Client: The target is a bacterial STAS domain-containing protein: MQPGRILVAGQDGAFVIKLVGDVRLTLCTTLDEFFDEMFSVEGFASVVVDLSDAINVDSTTLGLLAKLAIKAKEKFQFVPLILSTNPDITRVLQSMGFDRVFRIRQEPLLNDEDLGELPVLDASEEGVRERVLEAHRTLMGLSESNHAKFRELVSLLEGQCF

My starting minibinder is: SREKRRKELRQAKKIAEKMVKKLEENPKDDEVHLEIRAIFGVLADYVGVPVKIESNEQLLKEIKKFIKKIEEALR

Predicted structure:
Amino acid sequence: MQPGRILVAGQDGAFVIKLVGDVRLTLCTTLDEFFDEMFSVEGFASVVVDLSDAINVDSTTLGLLAKLAIKAKEKFQFVPLILSTNPDITRVLQSMGFDRVFRIRQEPLLNDEDLGELPVLDASEEGVRERVLEAHRTLMGLSESNHAKFRELVSLLEGQCF
Amino acid sequence: SREKRRKELRQAKKIAEKMVKKLEENPKDDEVHLEIRAIFGVLADYVGVPVKIESNEQLLKEIKKFIKKIEEALR
Repeated sequence: MQPGRILVAGQDGAFVIKLVGDVRLTLCTTLDEFFDEMFSVEGFASVVVDLSDAINVDSTTLGLLAKLAIKAKEKFQFVPLILSTNPDITRVLQSMGFDRVFRIRQEPLLNDEDLGELPVLDASEEGVRERVLEAHRTLMGLSESNHAKFRELVSLLEGQCF
Repeated sequence: SREKRRKELRQAKKIAEKMVKKLEENPKDDEVHLEIRAIFGVLADYVGVPVKIESNEQLLKEIKKFIKKIEEALR
């Protein structure tokens, strides 16, 4: 299985984020920090998330994407685009309610030659735990079905069990 | 601490056992399989038990392996 990578490009306030391979929570800090940088750019206007070369996207990464979409809608008044040509990935997106917060199209990215890879950022175990928690709480907020799906994992992450 | 870690492992085992039951009760449900695959990857990474899941057919086998590794760690 190909290890996960995050490729990005930005020009004139328009950004592309491409996820490649098996994208797991080990990239959550890298992805979340890039979101903060992107949203801070003067003239930020659009983002496209390309999942067409992702083999797997775990629920932490899904939660961070949901967080991205919510902020784009609430602060910048647009609905971001996901490109996904892998039917398994598309099914996960739909089952998690992503059609409520993204426009999803089964098309390849037209121009991906100028993408640059983000470095994997080191983070403390607590920092990763906090981002994983936030991601899953965001997913839980998308629907009652999602709330049920993630309740037990979130309880483990909070250290609350009986 | 050692006791906190053991509590985490017991909780992770319980979650994984419910995943196995759900997969066995829903063997042809692609959405259940993909959903559990996405969550199980996070569970496995969080407790530090690496897994490789390349297909839905391997998912049930890998979750059962994960459970056995936790049982060994709790002995």

Consultant: All structures and binding effects here are computed, not measured.

Client: Does a candidate with Ala12→Val and Leu34→Phe retain less affinity than my starting binder?

Consultant: Yes, it is predicted to retain less. In helix 1, Val12 rests against target Leu156, which alanine only grazes, but binder Ile15 loses that contact. In helix 2, Phe34 keeps target Asp88 and Val92 but loses Arg91. Either mutation could be responsible, and the start remains the running best.

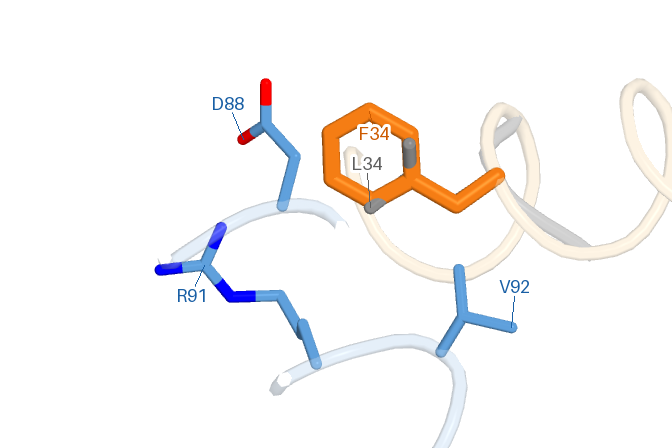
Leu34→Phe, with the old side chain gray, the new one orange, and target Asp88, Arg91 and Val92 blue. The close-ups each come from a single predicted structure, whose polar contacts are dashed; the text goes by what most predictions agree on, which may be fewer bonds.

Client: Does Glu35→Asp undermine what the running best does well?

Consultant: No, it builds on it in the predictions. The shorter helix 2 acid keeps the salt bridge to target Lys149, adding a hydrogen bond to Ser95 and packing against Met96. That seems to outweigh binder Leu34 losing target Val92. Asp35 is carried forward.

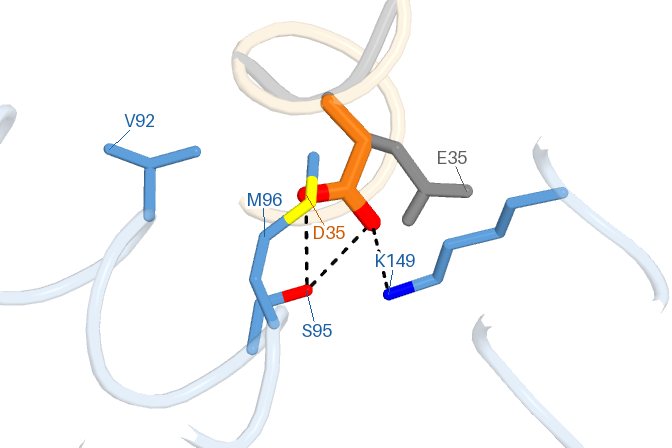
Glu35→Asp beside target Ser95, Met96 and Lys149.

Client: So if I introduce Ala38→Asp, does binding go down?

Consultant: Yes, predicted binding drops sharply. Ala38, in helix 2, sits against target Asp58 and shares a backbone hydrogen bond with Ser59. The candidate cannot be placed reliably, so I can only infer that a larger, negative side chain crowds and repels that aspartate. Alanine stays.

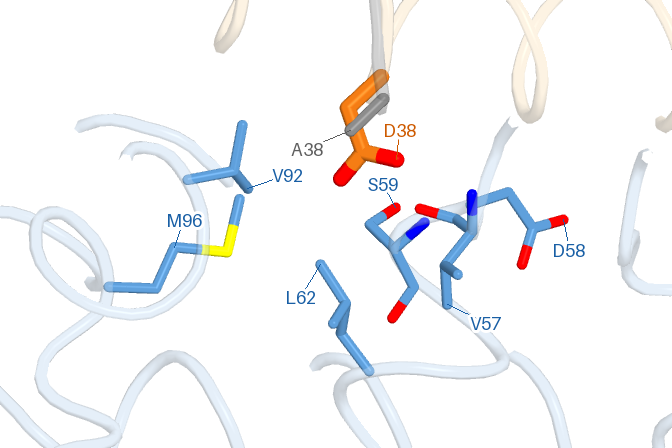
Ala38→Asp with target Val57, Asp58 and Ser59.

Client: Does the candidate with Arg37→Ala and Tyr46→Lys retain less affinity?

Consultant: Yes, far less is predicted, so both are discarded. On helix 2, Arg37 only brushes target Ile55 and Asn56, while Tyr46 lies against target Arg129, Leu156 and Leu157. Replacing that ring with a positive charge near arginine looks costly, but the mutations come together and the new binding geometry is uncertain.

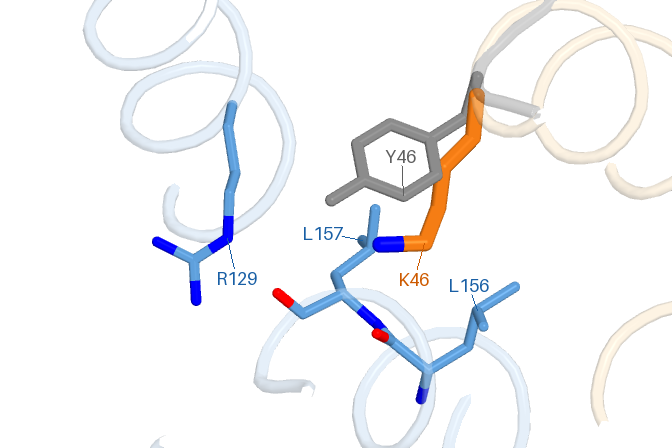
Tyr46→Lys laid onto the earlier design's pose, with target Arg129, Leu156 and Leu157.

Client: Does Leu34→Val undermine the running best?

Consultant: No, it improves modelled binding and is kept. Valine holds on to target Asp88 and Arg91 and regains Val92. Nearby, binder Arg37 gains a salt bridge to target Asp88 and a hydrogen bond to Ile55's backbone. The smaller side chain may let helix 2 settle closer.

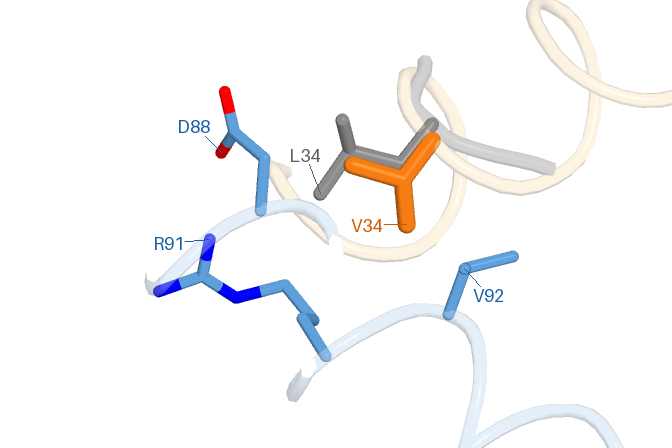
Leu34→Val among target Asp88, Arg91 and Val92.

Client: If I introduce Asn56→Leu in the binder, does binding go down?

Consultant: No, it is expected to hold steady. This helix 3 position trades its hydrogen bond to target Asp88 for packing, and binder Arg37 loses its salt bridge there. Neither polar link seems decisive. The running best is unchanged.

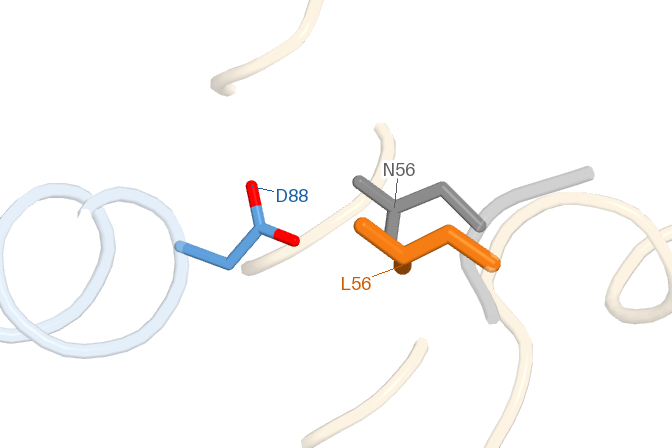
Binder Asn56→Leu beside target Asp88.

Client: Does the Val42→Thr candidate retain less affinity?

Consultant: No, it is predicted to hold more. Valine, on helix 2, packs among target Leu25, Asp58, Ser59, His136 and Leu153. Threonine keeps the last two contacts and hydrogen-bonds to target Asp58, Ser59 and Thr60, including the backbones of the latter pair. Its hydroxyl probably satisfies this polar pocket without adding bulk. Thr42 is adopted.

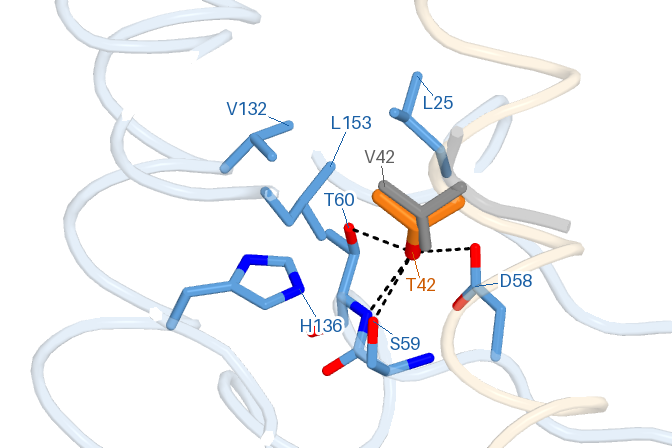
Val42→Thr with target Asp58, Ser59, Thr60 and His136.

Client: Does Glu31→Lys undermine the running best?

Consultant: No, it keeps pace in the predictions. Lysine, on helix 2, still touches target Ser95 but loses glutamate's hydrogen bond to it and brings a like charge near target Lys149. The contacts don't explain why this is tolerated. Glu31 stays.

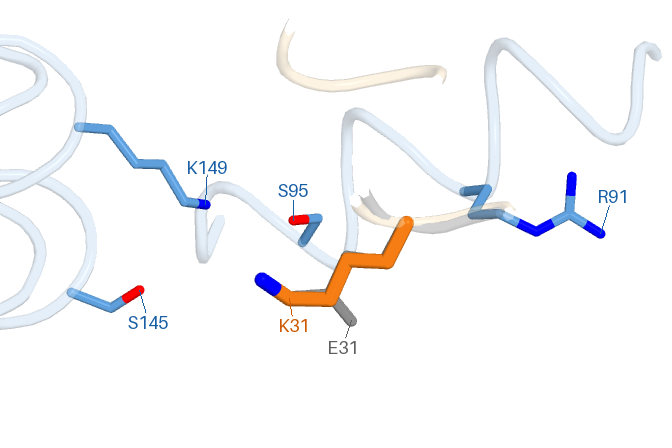
Glu31→Lys near target Ser95 and Lys149.

Client: So if I introduce Thr42→Asn, does binding go down?

Consultant: Yes, computed binding falls steeply. Asparagine touches target Asp58 but hydrogen-bonds only to Thr60, and binder Tyr46 loses target Leu25 and Arg129. Polarity alone seems insufficient: the pocket may need the compact, branched shape that valine and threonine share. Threonine remains.

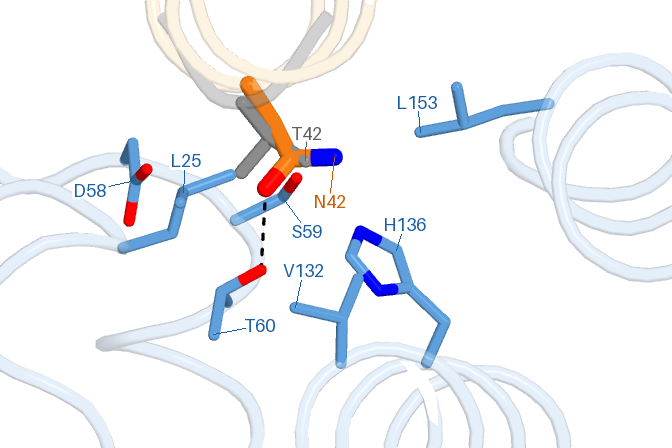
Thr42→Asn with target Asp58, Ser59 and Thr60.

Client: Does the Gln11→Asn candidate retain less affinity?

Consultant: No, its predicted affinity is about the same. This helix 1 residue keeps target Leu156, adding Phe162 and a hydrogen bond to Gln160's backbone. Binder Lys4 and Tyr46 lose that glutamine, perhaps cancelling the gain. The mutation is not kept.

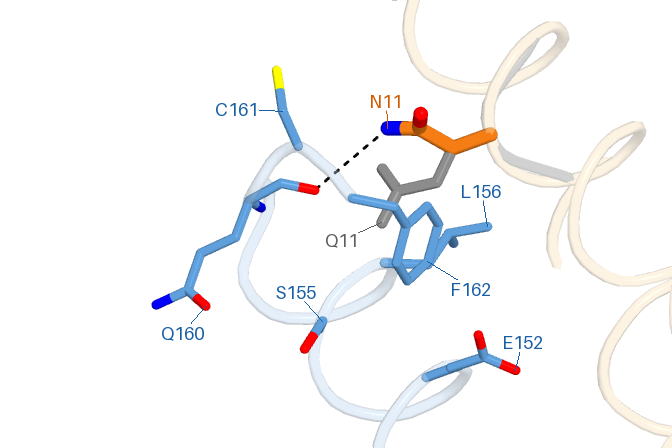
Gln11→Asn beside target Leu156, Gln160 and Phe162.

Client: Do Ile39→Trp and Asn56→Tyr together undermine the running best?

Consultant: Yes, they severely undermine modelled binding and are dropped. On helix 2, Trp39 keeps target Phe150 but trades Lys149 for Leu153, which binder Thr42 loses. Binder Tyr56 still hydrogen-bonds to target Asp88, though binder Arg37 loses its salt bridge. I suspect tryptophan's bulk, but no candidate isolates it.

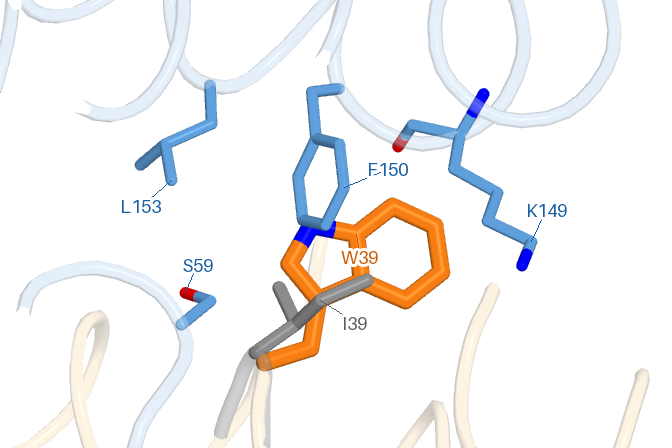
Ile39→Trp with target Lys149, Phe150 and Leu153.

Client: If I introduce Glu54→Asp, does binding go down?

Consultant: No, predicted binding holds steady. The shorter loop residue leaves target Met1 and only skims Ile55, suggesting that the original contact matters little. Glu54 stays.

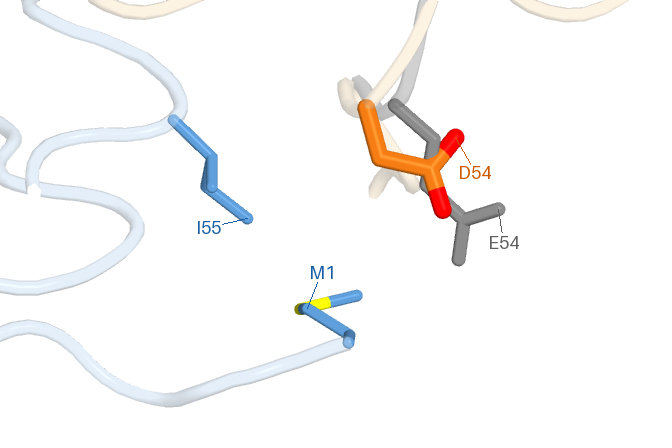
Glu54→Asp near target Met1 and Ile55.

Client: Does the candidate with Gly41→Leu and Asp45→Thr retain less affinity?

Consultant: No, it is computed to hold more. On helix 2, Leu41 lies against target Arg24, Asn56 and Asp58, where glycine makes hardly any contact. Binder Thr45 keeps target Leu25, swaps a salt bridge with Arg24 for a hydrogen bond, and removes a negative charge near Asp58. Better filling and less repulsion could each contribute. Both are carried forward.

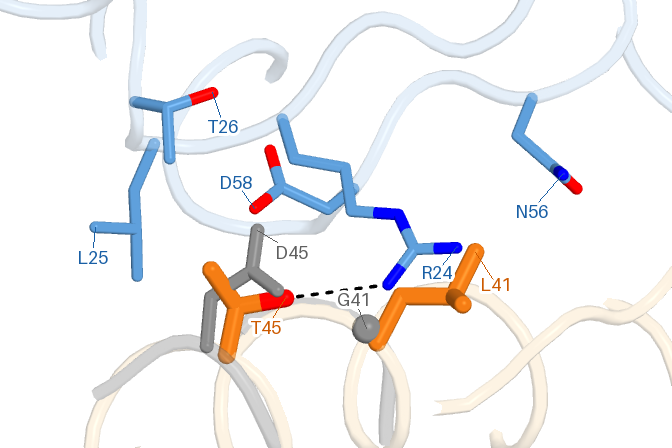
Gly41→Leu and Asp45→Thr with target Arg24, Leu25, Asn56 and Asp58.

Client: Does Leu41→Lys undermine the running best?

Consultant: Yes, the predicted loss is large. Lysine gains a salt bridge to target Asp22, but gives up packing against Arg24 and Asp58 and puts a positive charge by that arginine. Those costs apparently dominate, so leucine stays.

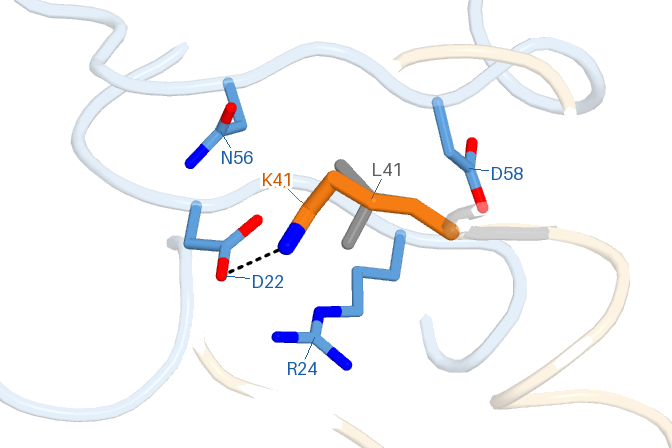
Leu41→Lys among target Asp22, Arg24, Asn56 and Asp58.

Client: So if I introduce Asn56→Gln in the binder, does binding go down?

Consultant: No, it holds level in the predictions. Glutamine loses the hydrogen bond to target Asp88 and scarcely contacts it, again suggesting that bond is dispensable. The running best stands.

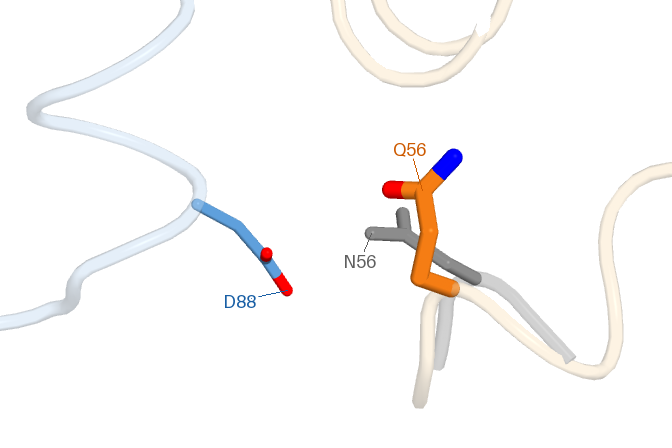
Binder Asn56→Gln beside target Asp88.

Client: Does the Arg37→Val candidate retain less affinity?

Consultant: No, it is expected to retain about the same. Valine gives up hydrogen bonds to target Asn56 and the Ile55 backbone, merely grazing the former. The contacts don't explain why that costs so little. Arg37 stays.

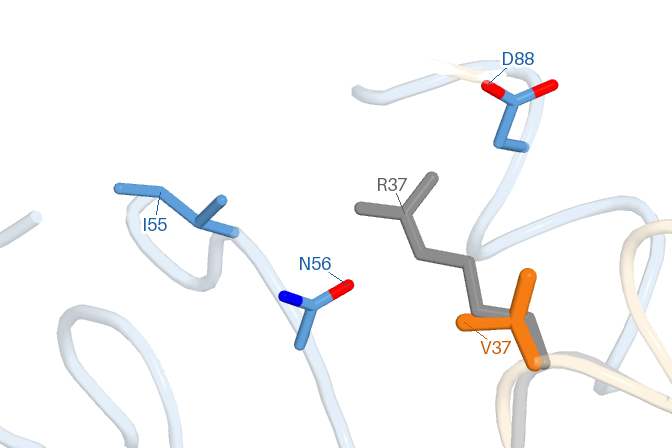
Arg37→Val with target Ile55, Asn56 and Asp88.

Client: Which design comes out best overall?

Consultant: The one carrying Leu34→Val, Glu35→Asp, Gly41→Leu, Val42→Thr and Asp45→Thr, predicted to bind far better than the start, with a confidently modelled interface: SREKRRKELRQAKKIAEKMVKKLEENPKDDEVHVDIRAIFLTLATYVGVPVKIESNEQLLKEIKKFIKKIEEALR

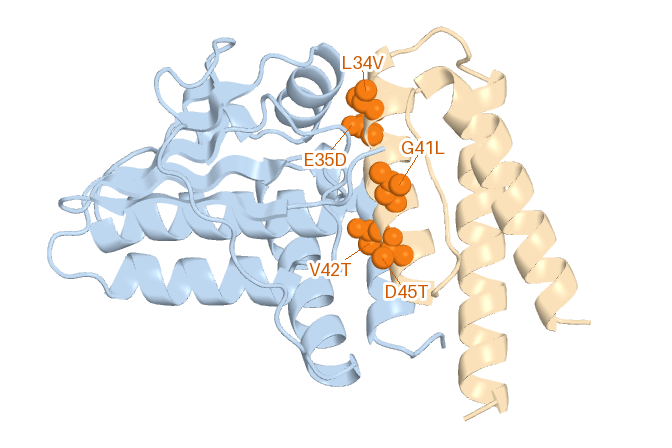
The final complex, with the target pale blue, the binder pale orange, and side chains that differ from the start as orange spheres.

Client: What does this target want from a binder?

Consultant: The predictions favor an interface centered on helix 2, with compact side chains: Val34 against target Arg91 and Val92, Asp35 between target Ser95 and Lys149, Ala38 against target Asp58, and Thr42 hydrogen-bonding to target Asp58, Ser59 and Thr60. They also favor hydrophobic Leu41 paired with neutral Thr45 beside target Arg24. Binder Ile39, Tyr46 and helix 1 supply packing around target Phe150 and Leu156, while binder positions 11, 31, 37, 54 and 56 each tolerate some change.

On the binder, the predictions argue against aspartate at 38, lysine at 41 and asparagine at 42. Less certainly, since the evidence comes from paired mutations, they disfavor bulky aromatics at 34 and 39 and lysine in place of the ring at 46.